Biochemist: The target is phycocyanobilin lyase from Cyanobacteriota, possibly just one domain of it: MGSRACRGDMTENLTLETAIAHLRGPDRGLRVYAAWWLGRFRVHHPEALALLIDSLTDEGDRTAVGGYPLRRNAARALGKLGDRQAVAPLMEALA

The starting nanobody, numbered sequentially rather than by an antibody scheme, is: QVQLVESGGGLVQPGGSLRLSCAASGFHFSDSSTNWYRQVPGQGLEWVTSIPQPHTLFYADSVKGRFTVSRDNPKSTVSLQMNSLKPEDTGVYYCMAGGENAGMSFHWGQGTQVTVSS

Co-folded model of the target and the binder:
Amino acid sequence: MGSRACRGDMTENLTLETAIAHLRGPDRGLRVYAAWWLGRFRVHHPEALALLIDSLTDEGDRTAVGGYPLRRNAARALGKLGDRQAVAPLMEALA
Amino acid sequence: QVQLVESGGGLVQPGGSLRLSCAASGFHFSDSSTNWYRQVPGQGLEWVTSIPQPHTLFYADSVKGRFTVSRDNPKSTVSLQMNSLKPEDTGVYYCMAGGENAGMSFHWGQGTQVTVSS
């Protein structure tokens, strides 16, 4: 099996700096990607945490089919990170 | 089948220029965001530029003013014009298209090597 080719999955190769750059940017798809990555790898950083919390209430998140991909992925990441600063924002966003 | 193919890499002296292309097939190109990343062995991906919409362009601070991203929807291509190249720009350049649904559906090209060296 070509495990090297399978391990070439570029999707997991972000860095904290790139994830923060994506969260600051306006591209919803890249913000979703950064949120997923931070939660997936449990990457803790104060700025990333604040940006994830802000993403819970992003008014432009609604898709044409009624989904909230950024909010959903931000909440999942915050849950995985487990920082208590996110508890109240999560309760408000998920209510 | 989604496919992205980068081309145009090579060896260039500092101060030189290169033009990279990303040829896309197998999806609705005009509705997708295309992104350029670069990578040096032993490091993670560094974001370089994004063109999520035809008239919306974003650049990393390290390349602003030197790089220009553009797209040609009839040809399903994204181009990256790189001017005033520096040794720090050396790396494998990848284009990436994000998925259209709520899932993590990203498509990556194979990469093209850019080497800036005397």

Structural biologist: All the structures and binding outcomes here are computed predictions, not measurements.

Biochemist: Does the candidate with N35G and F58L stick better to the target?

Structural biologist: No, predicted binding is far worse. In the starting design, our baseline, N35 in CDR1 rests against target L30, and F58 in CDR2 against target P26. The candidate has no reliable placement on the target. Both mutations remove bulk and may leave gaps, but their effects cannot be separated.

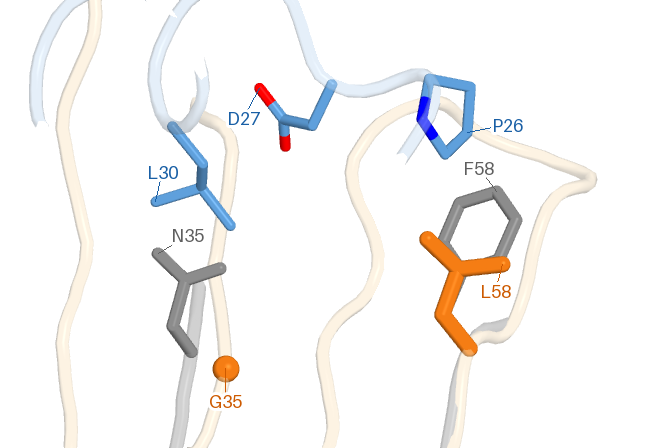
N35G and F58L overlaid on the baseline pose near target P26, D27 and L30, with old side chains gray, new ones orange and target residues blue. The close-ups each come from a single predicted structure, whose polar contacts are dashed; a bond that most other predictions lack is treated as absent in the text.

Biochemist: Would swapping the baseline for a candidate with F58Y and M104L improve our hit?

Structural biologist: No, it's predicted to be a lateral change, so the baseline stays. Tyrosine keeps an aromatic ring against target P26, and leucine in CDR3 meets target W36 as methionine does. Both conservative replacements appear to do the same job as before.

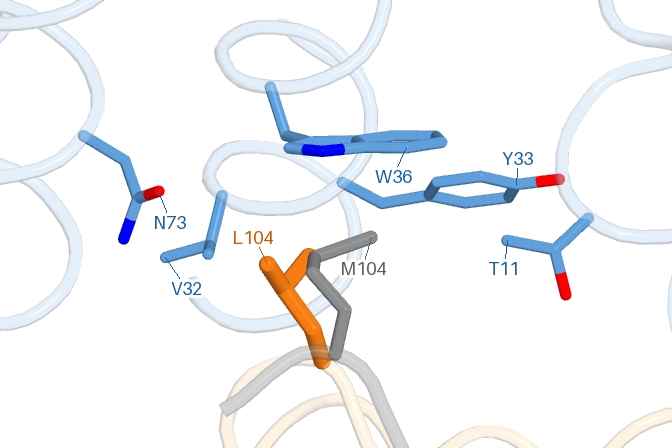
M104L among target T11, V32, Y33, W36 and N73.

Biochemist: Would a candidate with S33A and M96W bind more weakly or more strongly?

Structural biologist: Much more weakly, the prediction says. Binder S33 hydrogen-bonds to target D27, and binder M96 lies against target Y33. Alanine cannot make that bond, and tryptophan may be too bulky, but without a trustworthy pose for the candidate, either explanation is conjecture.

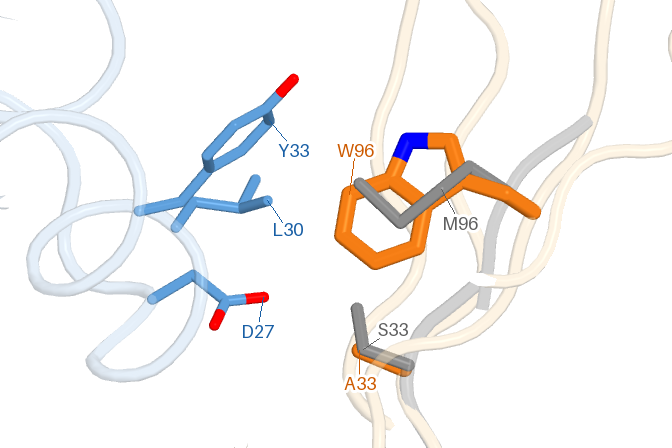
S33A and M96W overlaid on the baseline pose, with target D27, L30 and Y33.

Biochemist: Do S33N and S105E weaken or strengthen the grip?

Structural biologist: They strengthen the predicted grip, and both enter the baseline. N33 retains the hydrogen bond to target D27 and also packs against it, perhaps because the amide reaches farther than serine's hydroxyl. Binder position 105 has no lasting contact before or after. Elsewhere, binder W47 gains packing and a backbone hydrogen bond with target T18, and binder A102 meets target P69. Neither mutation can take sole credit.

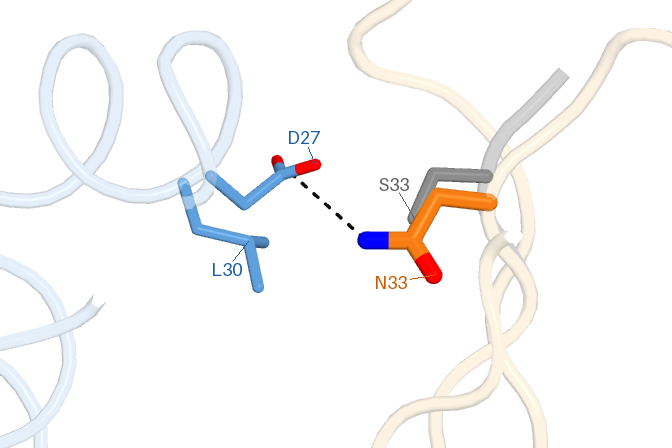
S33N beside target D27 and L30.

Biochemist: Do N33L and N35I make this new baseline stick better?

Structural biologist: No, they make modelled binding much worse, and no convincing complex emerges. The two asparagines contact target D27 and L30, respectively. Isoleucine might seem a good neighbour for L30, but leucine offers D27 no hydrogen bond, a plausible cost that this pair doesn't isolate.

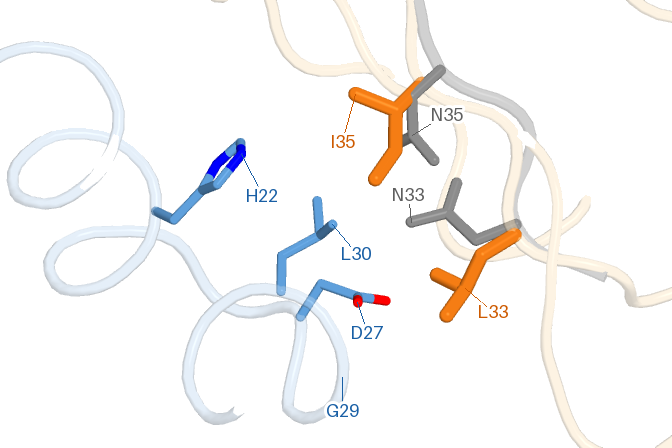
N33L and N35I overlaid on the baseline pose, with target H22, D27, G29 and L30.

Biochemist: Would moving to M104H with F106Y be an improvement?

Structural biologist: No, a large predicted setback. In the baseline, M104 touches target Y33 and W36, while F106 also leans on that Y33. Both replacements add polar groups, which may sit poorly on this aromatic patch, though the candidate's placement is too uncertain to tell.

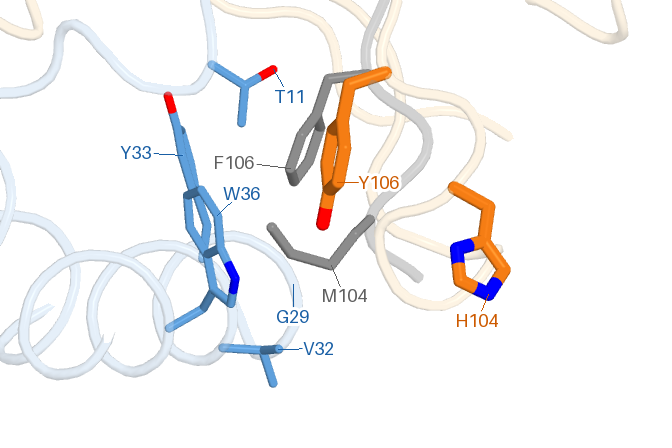
M104H and F106Y overlaid on the baseline pose, with target T11, G29, V32, Y33 and W36.

Biochemist: Would binding be weaker or stronger with P52E?

Structural biologist: Far weaker, by prediction. Binder P52 in CDR2 has no consistent target contact, and the candidate has no dependable pose, so contacts don't explain it. Losing proline might loosen the loop, or the new negative charge might repel target D27.

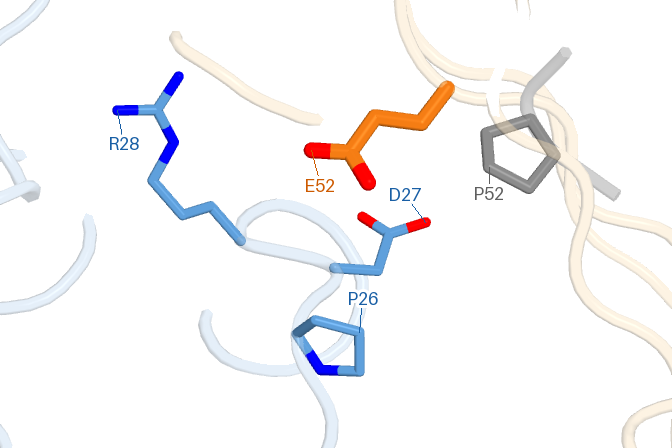
P52E with target P26, D27 and R28.

Biochemist: Does M104F loosen or tighten the binder's hold?

Structural biologist: It loosens the modelled hold. Methionine lies against target Y33 and W36, whereas phenylalanine meets target G29, V32 and P69 instead. Binder A102 also loses P69. The rigid ring probably cannot settle where the flexible chain fits.

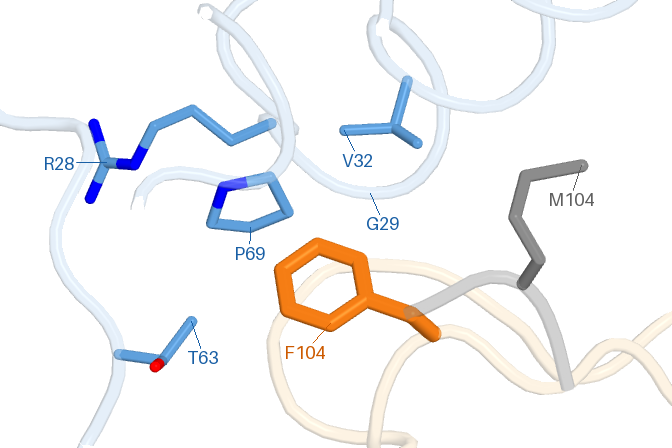
M104F with the baseline overlaid on the candidate's pose, near target R28, G29, V32, T63 and P69.

Biochemist: Does F58T help the binder stick?

Structural biologist: Yes, it improves predicted binding, and it joins S33N and S105E in the baseline. Threonine packs against target P26 just as phenylalanine does, so a large ring seems unnecessary. A compact, partly polar side chain may suit this target loop, but the unchanged contact doesn't explain the gain.

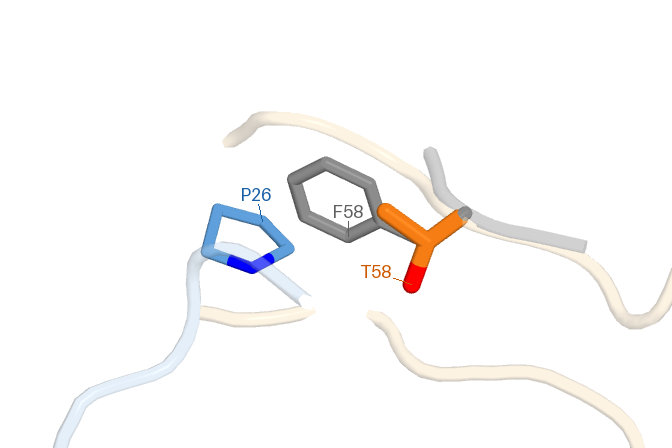
F58T beside target P26.

Biochemist: Would the G98I candidate improve our hit?

Structural biologist: No, it's a predicted setback. Glycine has no stable contact, while isoleucine reaches target G29 and L30. Binder E100 also gains a salt bridge to target R28, and binder M104 reaches target P69. However, framework L45 loses its packing with target L14 and backbone hydrogen bond to target T15, and framework W47 loses its backbone bond to target T18. Extra bulk in CDR3 may shift the framework out of place.

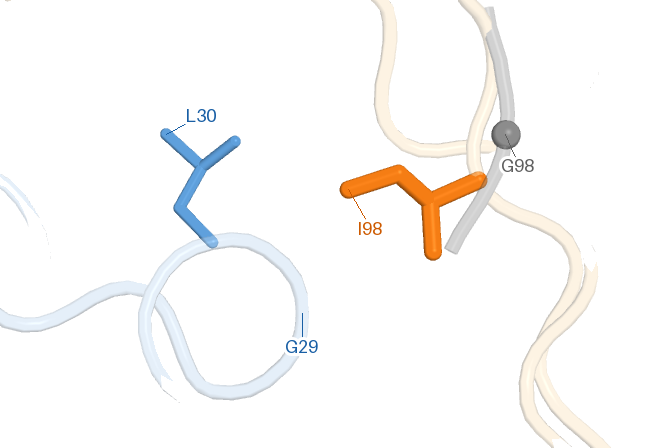
G98I beside target G29 and L30.

Biochemist: Would T56R with M104F be weaker than the baseline, or stronger?

Structural biologist: Weaker is the expectation. Binder position 56 makes no sustained contact with either side chain. F104 again trades target Y33 and W36 for G29, V32 and P69, while binder L45 loses target L14 and binder A102 loses target P69. This resembles M104F alone, with no sign of rescue by arginine.

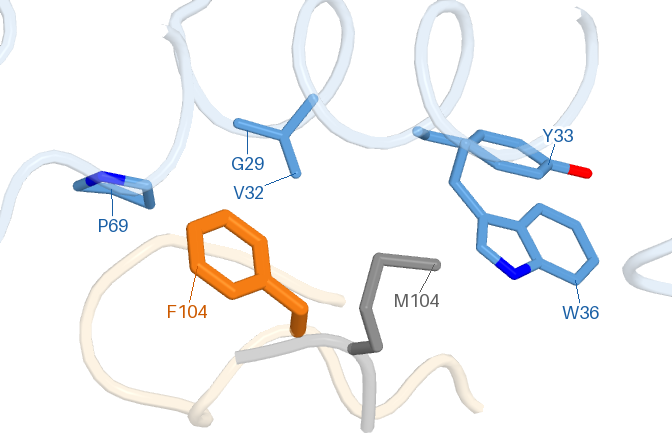
M104F among target G29, V32, Y33, W36 and P69.

Biochemist: Does pairing P52E with M104F weaken or strengthen the grip?

Structural biologist: It greatly weakens the computed grip. P52 only grazes target D27 in this baseline, but glutamate presses against it, bringing two negative charges together. F104 touches just target V32 in place of Y33 and W36, and the contacts of binder L45 with target L14 and binder A102 with target P69 disappear. Repulsion probably compounds the poorer packing.

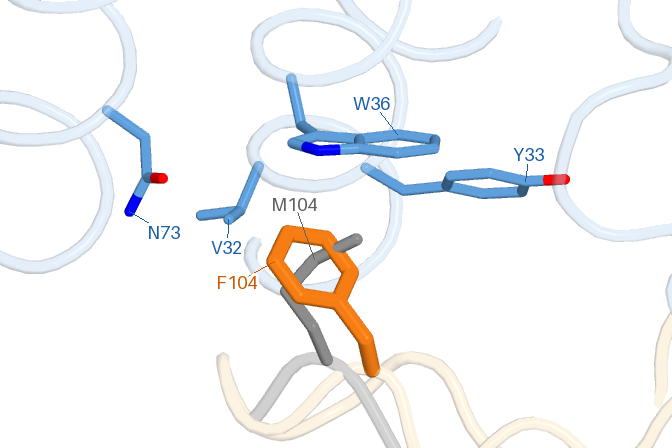
M104F with target V32, Y33, W36 and N73.

Biochemist: Do N35D and F106W make the binder stick better?

Structural biologist: No, binding is expected to be far worse, with no credible bound arrangement. Binder N35 normally sits against target L30, and binder F106 against target T11 and Y33. A charge beside leucine could be costly, as could crowding by the larger ring; either or both may be responsible.

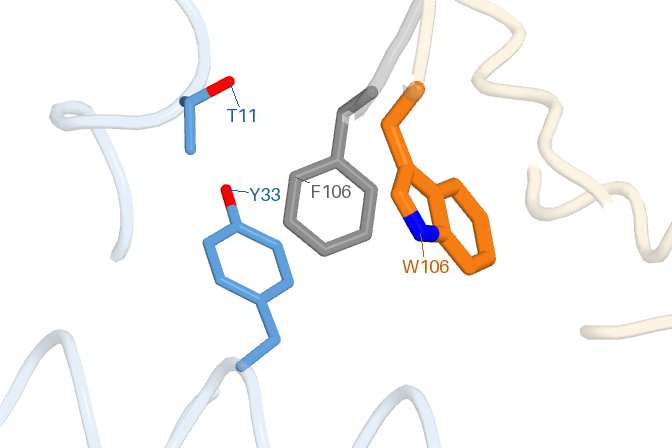
F106W overlaid on the baseline pose, with target T11 and Y33.

Biochemist: Would trading the baseline for N33Y be a step forward?

Structural biologist: No, a big step back in the predictions. Asparagine's hydrogen bond to target D27 goes, and the tyrosine merely brushes target D27 and G29. Binder L45 also loses target L14 and its backbone bond to T15. Since serine and asparagine both bond to D27, this site seems to need a short donor.

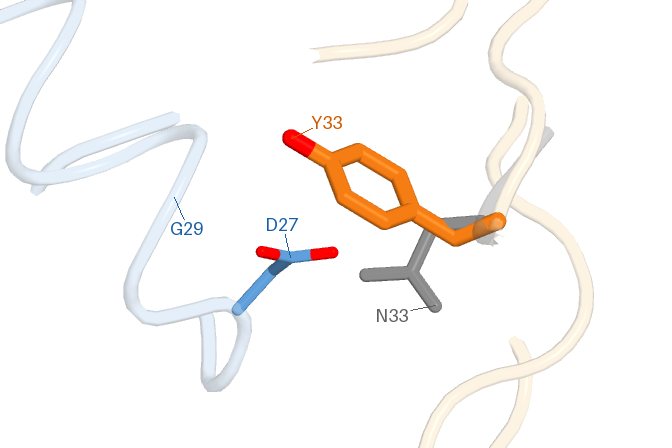
N33Y beside target D27 and G29.

Biochemist: Would the E100L candidate bind more weakly or more strongly?

Structural biologist: More weakly, as modelled. Neither side chain holds a steady contact with the target, yet binder L45 loses its backbone bond to target T15, and binder A102 leaves target P69. The effect may be indirect, through the shape of CDR3.

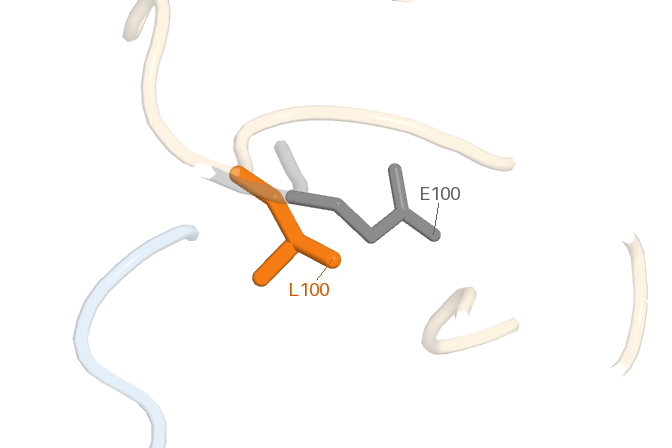
E100L, with no target residue close enough to be drawn.

Biochemist: And do E100L and M104F together tighten or loosen the hold?

Structural biologist: They loosen the predicted hold. L100 still finds no regular partner, and F104 exchanges target Y33 and W36 for V32. The same contacts with target T15 and P69 go as with E100L alone. Neither mutation appears to compensate for the other.

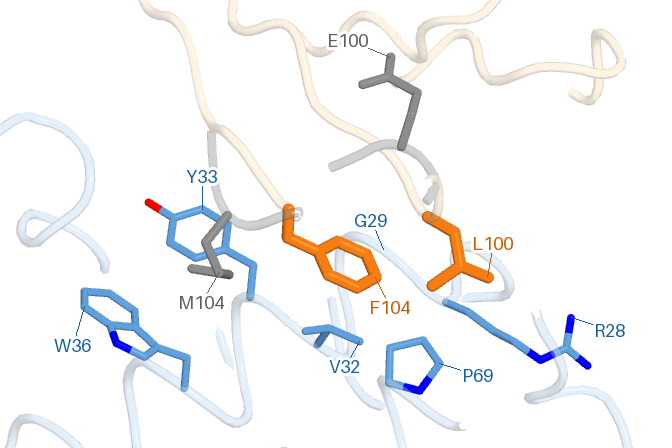
E100L and M104F with target R28, G29, V32, Y33, W36 and P69.

Biochemist: Does T58N with M104F make for better binding?

Structural biologist: No, computed binding is much worse. Threonine rests on target P26, which asparagine scarcely reaches, and F104 moves from target Y33 and W36 to V32 and P69. Binder L45 loses its contacts with target L14 and T15, and binder W47 its backbone bond to target T18. The drop exceeds that for M104F alone on an earlier baseline, suggesting that T58N adds a cost.

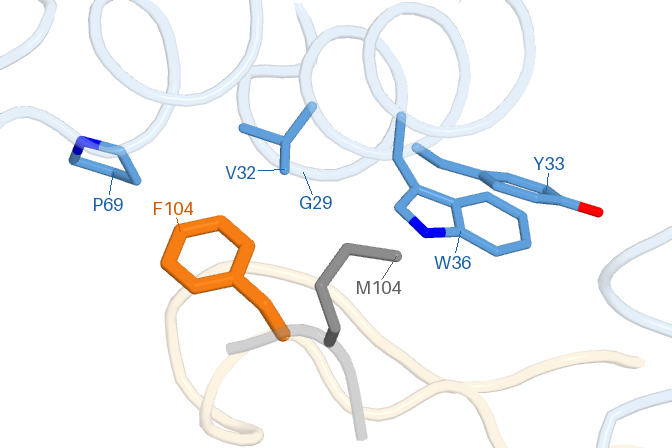
M104F near target G29, V32, Y33, W36 and P69.

Biochemist: Would P52E alone improve our hit, now that the baseline carries T58?

Structural biologist: No, it's again a large predicted setback. Proline's faint touch on target D27 gives way to a carboxylate close to that acidic side chain, and binder L45 loses its packing with target L14 and backbone bond to T15. Charge repulsion fits every P52E candidate, though lost loop rigidity could contribute too.

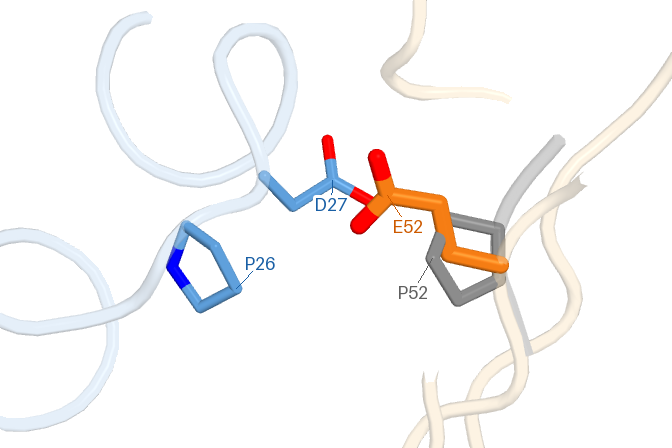
P52E beside target P26 and D27.

Biochemist: Which design comes out best overall?

Structural biologist: The one carrying S33N, F58T and S105E, which is predicted to bind better than the start and has a confidently modelled interface: QVQLVESGGGLVQPGGSLRLSCAASGFHFSDSNTNWYRQVPGQGLEWVTSIPQPHTLTYADSVKGRFTVSRDNPKSTVSLQMNSLKPEDTGVYYCMAGGENAGMEFHWGQGTQVTVSS

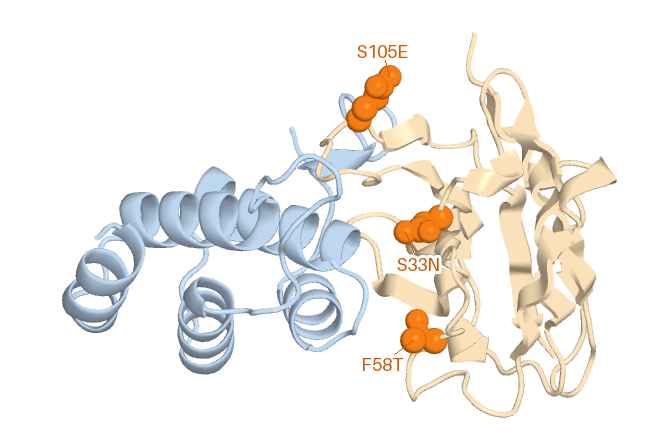
The whole final complex, with the target pale blue, the binder pale orange and the side chains changed by S33N, F58T and S105E as orange spheres.

Biochemist: So what does this target want from a binder?

Structural biologist: Along the target's P26 and D27 loop, the predictions favor compact side chains: a short hydrogen-bond donor such as asparagine at binder position 33, threonine at 58 and the original proline at 52. Binder N35 rests on target L30, though its replacements all come paired with other mutations.

On the target's aromatic patch, they favor hydrophobic CDR3 residues. Binder M96, M104 and F106 gather around target Y33, with M104 also reaching target W36 and A102 meeting target P69. Position 104 seems to suit a flexible, nonaromatic chain, methionine or perhaps leucine. Binder E105 is carried along with its own contribution unknown.

The framework supplies much of the remaining interface, although no candidate mutates those residues. Binder Y37 and W47 lie against target H22, Y94 and W108 cover target M10, and W108 hydrogen-bonds to target T11. Binder L45 makes backbone hydrogen bonds with target N13, T15 and T18, and W47 adds another to T18.

In the binder, the predictions argue against glutamate at 52, tyrosine at 33, isoleucine at 98, leucine at 100 and phenylalanine at 104. They favor preserving the framework's packing and backbone bonds over gaining new loop contacts at their expense.